# Side-chain replacements in a minibinder for a MaoC-like protein

The target, a MaoC-like domain-containing protein from Pseudomonadota: MSYAAGEALPPFVIESVSPDAMKQWAVFLADPNPIHLNVEVVKAKGLGDRVINQGPINVAYMMNMLMAAFPDGRIERMESRFLDNVYGGEKAVVSGTVTAVDGDRIDCAVQLDVDGRGTVNSATATIELTR

The starting binder, 63 residues long: MLEYLKKLKKRIKKLPSDIKKELLKIVNQAIKMAKKNDDGDEEEIYFLIYYIIAIIRLYLFFQ

The site is largely hydrophobic. Binder helix 3 lies across the target's helical stretch from P56 to M67 and reaches the strand from I75 to M78, while binder helix 1 sits beside target F28 and L29.

Every structure here, and every gain, loss or lack of change, is estimated by computation rather than measured. Each step makes one replacement in the parent, the best design up to that point.

## The binder's C-terminal tail

Binder F62, in the tail after helix 3, has no steady contact with the target. What does F62→W do?

Prediction: The variant ranks better and becomes the parent. W62 rests against target Q24, W25 and F28, and binder Q63 gains a hydrogen bond to target S18. The larger indole probably reaches an aromatic patch that the phenyl ring cannot hold, settling the tail.

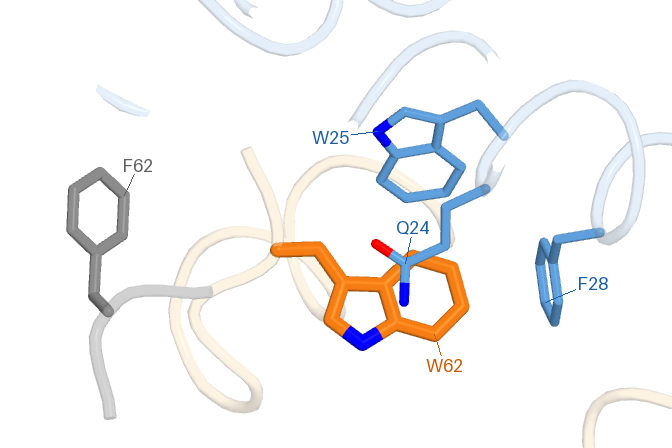
Binder F62→W beside target Q24, W25 and F28, with the old binder laid onto the new pose, the old side chain gray, the new one orange and the target blue. These views use one predicted model apiece and draw its polar contacts as dashes; the description keeps to bonds found in a majority of the models.

Binder Q63 now touches target S18 and hydrogen-bonds to it. How does Q63→K fare?

Prediction: The replacement is neutral, so Q63 stays. Lysine still touches S18 without the hydrogen bond, which suggests that this bond contributes little.

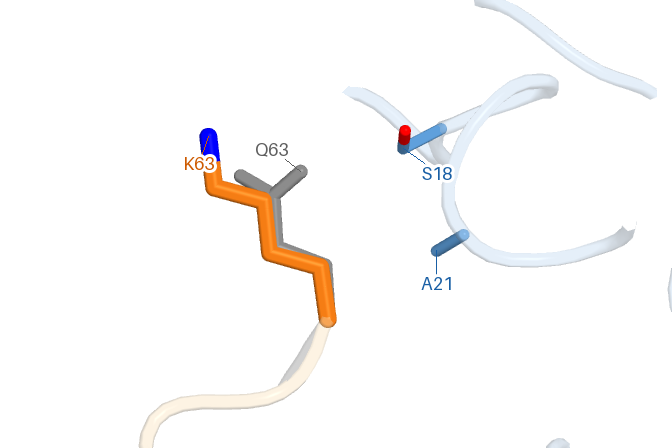
Binder Q63→K near target S18 and A21.

## Helix 1 and target F28 and L29

Binder L8 leans on the ring of target F28. What follows from L8→K?

Prediction: This design ranks far worse. K8 touches target F28 and L29 and hydrogen-bonds to the F28 backbone, and binder R11 reaches target V27. However, binder L15 loses F28, and binder I53 loses target P56 and I57. A charge in this nonpolar spot probably shifts the surrounding packing, at a cost the new bond cannot repay.

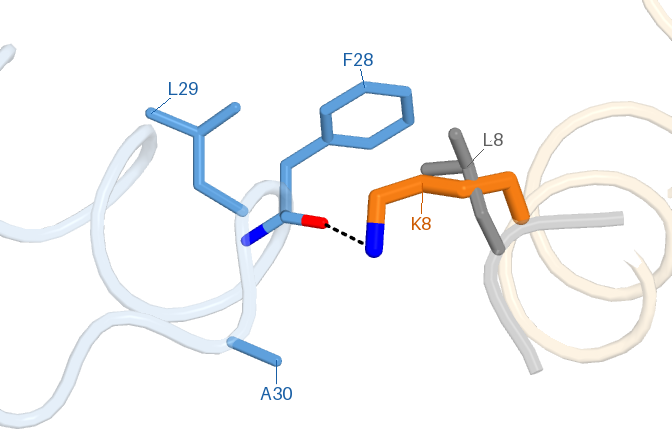
Binder L8→K with target F28, L29 and A30.

Binder Y4 lies against target L29 and hydrogen-bonds to its backbone. What happens with Y4→M?

Prediction: The replacement is strongly deleterious, and the binder can no longer be placed reliably on the target. Flexible methionine has neither the ring nor the hydroxyl of tyrosine, and this step alone cannot say which loss matters.

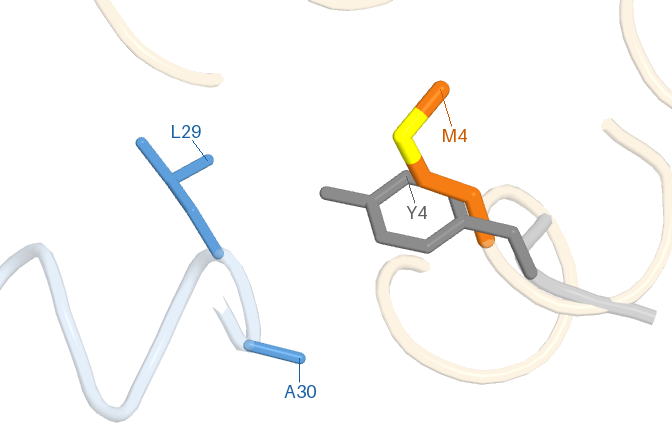
Binder Y4→M, laid onto the parent's pose, near target L29 and A30.

Binder R11 touches target F28 and hydrogen-bonds to its backbone. What is the effect of R11→Y?

Prediction: It ranks worse. Y11 keeps the contact but not the bond, and binder Y4 switches its own hydrogen bond from the target's L29 backbone to that of F28. Binder Y59 gains target M67, while binder L15 and I53 lose target F28 and P56, respectively. Arginine's long, flexible reach to the backbone may help hold helix 1 in register.

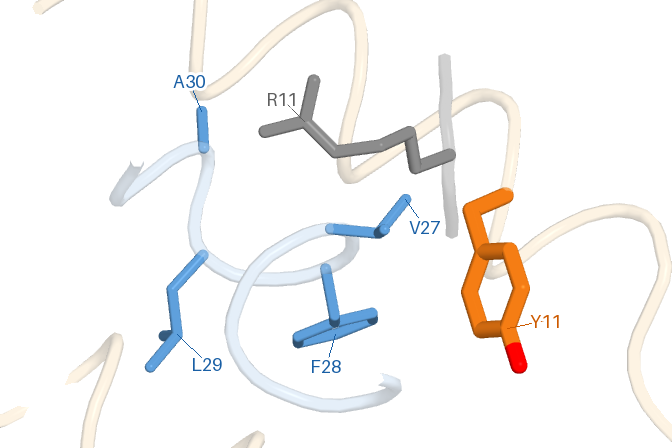
Binder R11→Y with target V27, F28, L29 and A30.

## Helix 3 and target N64

In the parent, binder L58 touches only target M67. What does L58→F bring?

Prediction: The replacement is beneficial, and the new parent carries both F58 and W62. F58 meets target N64, M67 and A68, and binder Y59 also reaches M67. The broad ring likely covers this part of the target helix more fully than leucine.

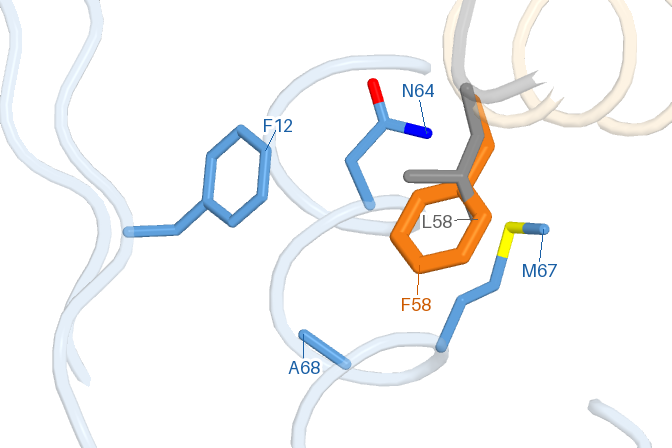
Binder L58→F among target F12, N64, M67 and A68.

Binder A54 nestles against target A60 and M63, and its backbone hydrogen-bonds to target N64. How does A54→P turn out?

Prediction: The design ranks far worse, with no dependable bound arrangement. Proline lacks the amide hydrogen that a helix needs, so it probably distorts helix 3 in the middle of the interface.

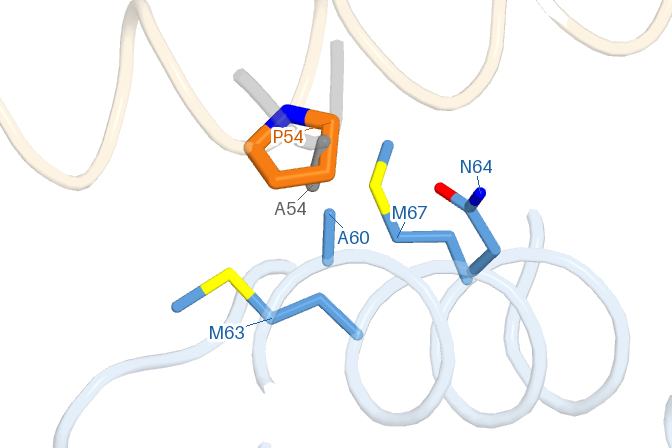
Binder A54→P facing target A60, M63, N64 and M67.

## Around the edges of the site

Binder D39, near the start of helix 3, makes no lasting contact with the target. What about D39→P?

Prediction: The rank is essentially unchanged, and D39 remains. P39 is also clear of the target. Proline is often tolerated in a helix's first turn, which may explain the contrast with position 54.

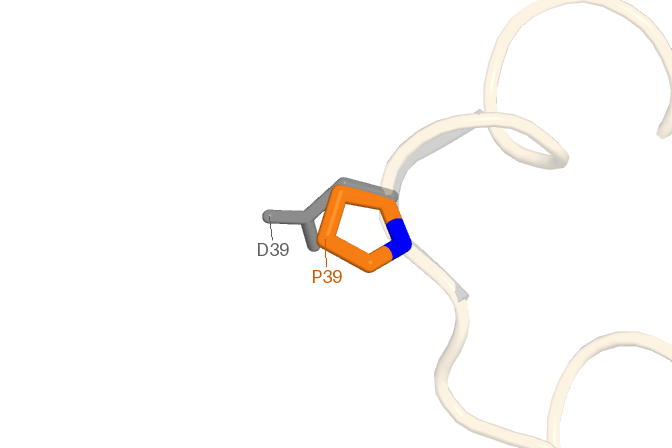
Binder D39→P, with no target residue near enough to draw.

Binder W62 sits against target Q24, W25 and F28. What comes of W62→T?

Prediction: The replacement is deleterious. T62 has no stable hold on the target, and although binder F61 moves onto target Q24 and W25, binder I53 loses target P56, I57 and A60. Since neither threonine nor phenylalanine holds the patch from position 62, tryptophan's size seems to matter.

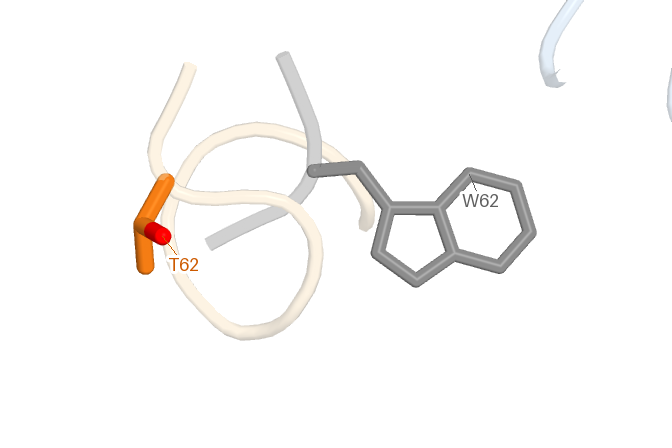
Binder W62→T, with the old binder laid onto the new pose and no target residue near enough to draw.

Binder K35, in helix 2, has no regular contact with the target. What does the charge reversal K35→E do?

Prediction: It is neutral, and the parent stands. E35 finds no target partner either, so the charge here probably matters little.

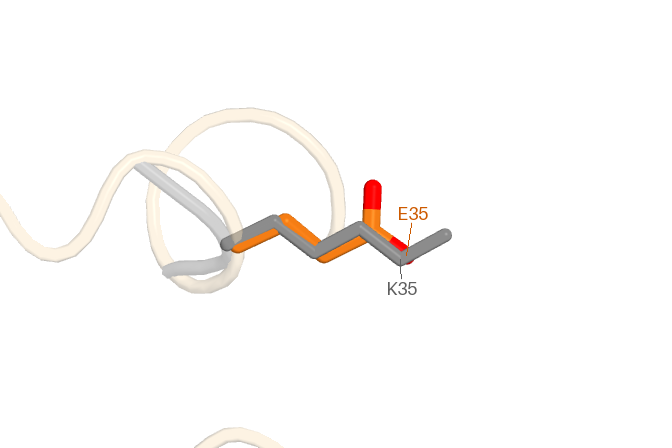
Binder K35→E, with no target residue in range to show.

Binder Y46 belongs to helix 3 but does not steadily touch the target. How does Y46→K rank?

Prediction: It ranks level with the parent and is not kept. K46 also stays off the target, so the lost ring apparently does little for the interface.

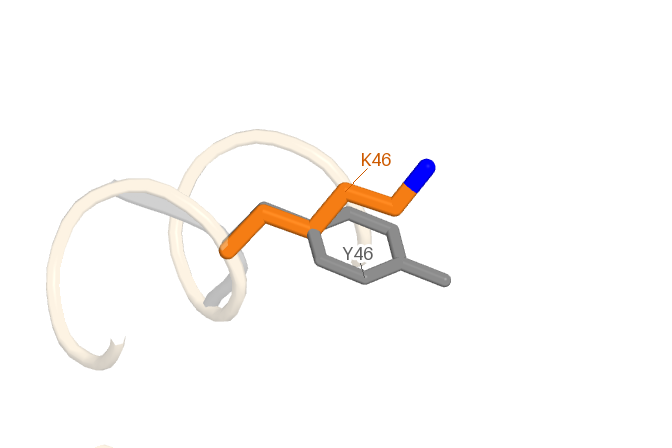
Binder Y46→K, with no target residue close enough to show.

## Aromatic and aliphatic contacts across the site

Binder Y51 contacts target M63 and I75 and hydrogen-bonds to the I75 backbone. What is the result of Y51→K?

Prediction: The effect is neutral, so Y51 stays. K51 gives up the packing against I75 but keeps the M63 contact and the backbone bond. Lysine's hydrocarbon stem and amino tip can plausibly stand in for the ring and hydroxyl.

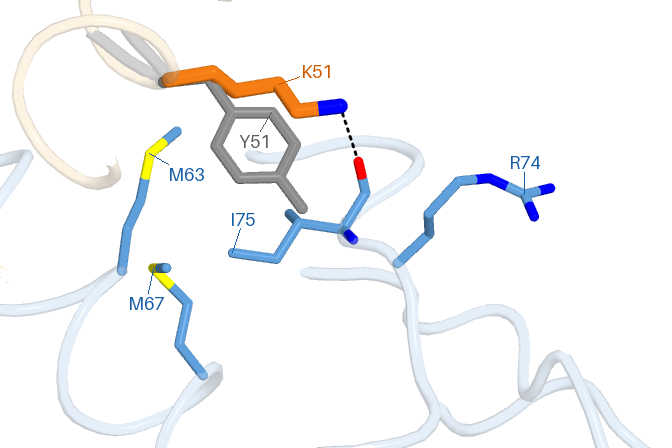
Binder Y51→K with target M63, M67, R74 and I75.

Binder Y4 still touches target L29 and bonds to its backbone. What happens with Y4→F?

Prediction: The two designs rank about equally, and Y4 is retained. F4 cannot form the hydrogen bond and only grazes L29. Set beside methionine, this suggests that the ring matters more than the hydroxyl, though so faint a contact does not explain why.

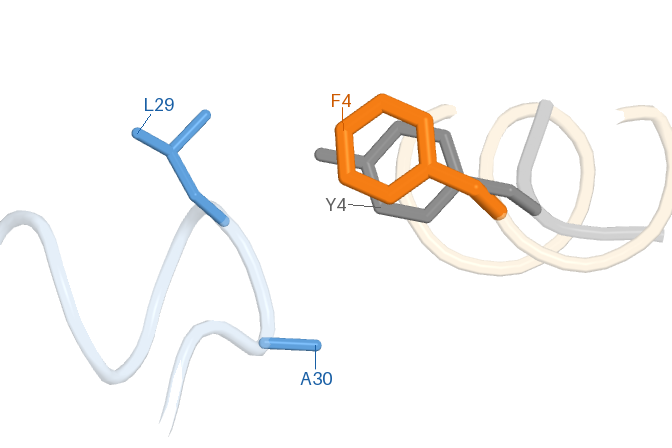
Binder Y4→F near target L29 and A30.

Binder I53 fits among target W25, L29, P56, I57 and A60. What does I53→L change?

Prediction: The rank holds steady, leaving I53 in place. L53 trades target A60 for F28 and keeps the other contacts. This hydrophobic hollow appears to accept either shape of a similarly sized side chain.

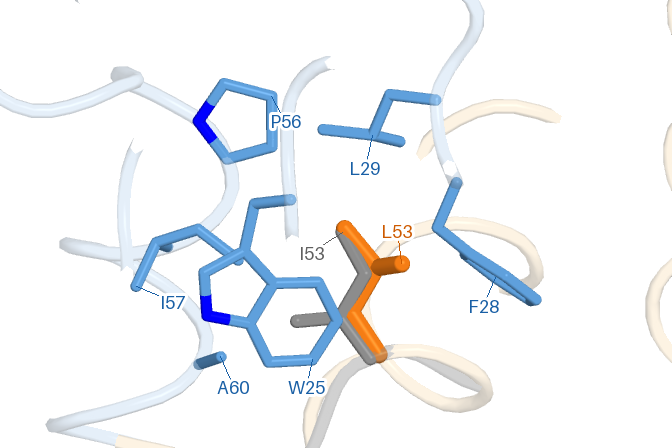
Binder I53→L among target W25, F28, L29, P56, I57 and A60.

Binder F58 covers target N64, M67 and A68. How does F58→W compare?

Prediction: The replacement is neutral, and F58 stays. W58 keeps those contacts and adds target F12, but binder Y59 loses target M67. The gain and loss may cancel, with either aromatic ring serving better than leucine.

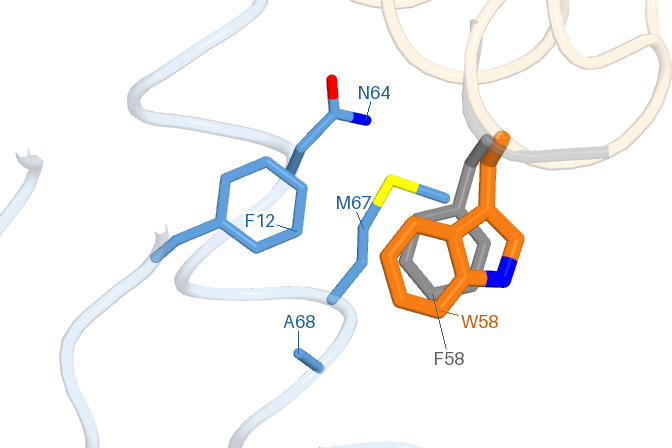
Binder F58→W among target F12, N64, M67 and A68.

Binder L15, in the loop after helix 1, touches target F28. What follows from L15→V?

Prediction: The ranking hardly moves, so the parent keeps L15. The shorter valine only brushes F28, which suggests that this contact is a minor one.

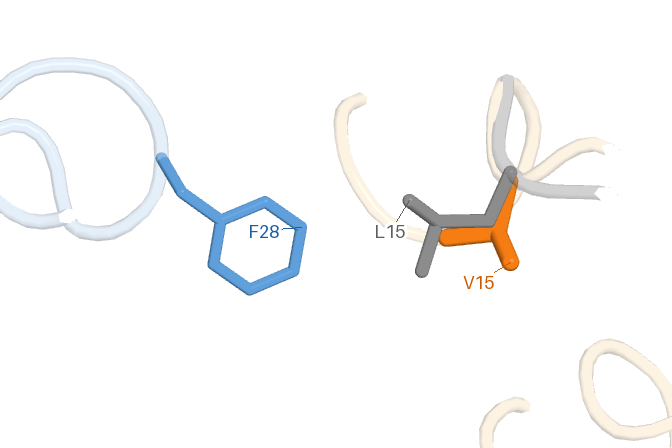
Binder L15→V beside target F28.

## The whole interface

The best design carries F62→W and L58→F. It ranks better than the starting binder, and its interface is predicted with confidence.

Its sequence: MLEYLKKLKKRIKKLPSDIKKELLKIVNQAIKMAKKNDDGDEEEIYFLIYYIIAIIRFYLFWQ

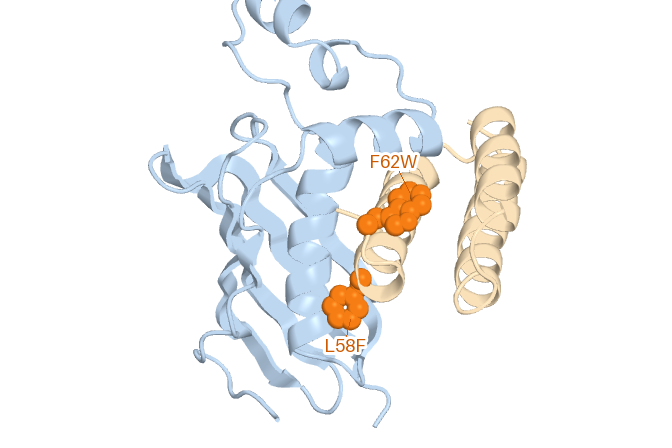
The final complex, with the target pale blue, the binder pale orange and the side chains that differ from the start as orange spheres.

What does this target want from a binder? The predictions favor a hydrophobic face on an unbroken helix 3, with aromatic side chains at and just beyond its end. Tryptophan at binder position 62 covers target Q24, W25 and F28, and phenylalanine or tryptophan at 58 covers target N64, M67 and A68. Alanine at 54 fits close against the target helix, isoleucine or leucine suits 53, and either tyrosine or lysine at 51 can bond to the target's I75 backbone. Binder F47, Y50, I56 and R57 also make modelled contacts, but no step tests them.

On helix 1, the predictions favor an aromatic ring at position 4, leucine at 8 against target F28, and arginine at 11 to reach the F28 backbone. Binder positions 15, 35, 39, 46 and 63 tolerate the replacements tried, without gain.

The choices they disfavor are proline at 54, lysine at 8, methionine at 4, tyrosine at 11 and threonine at 62. They also caution against chasing a new contact that disturbs the existing packing, especially around target F28 and binder I53.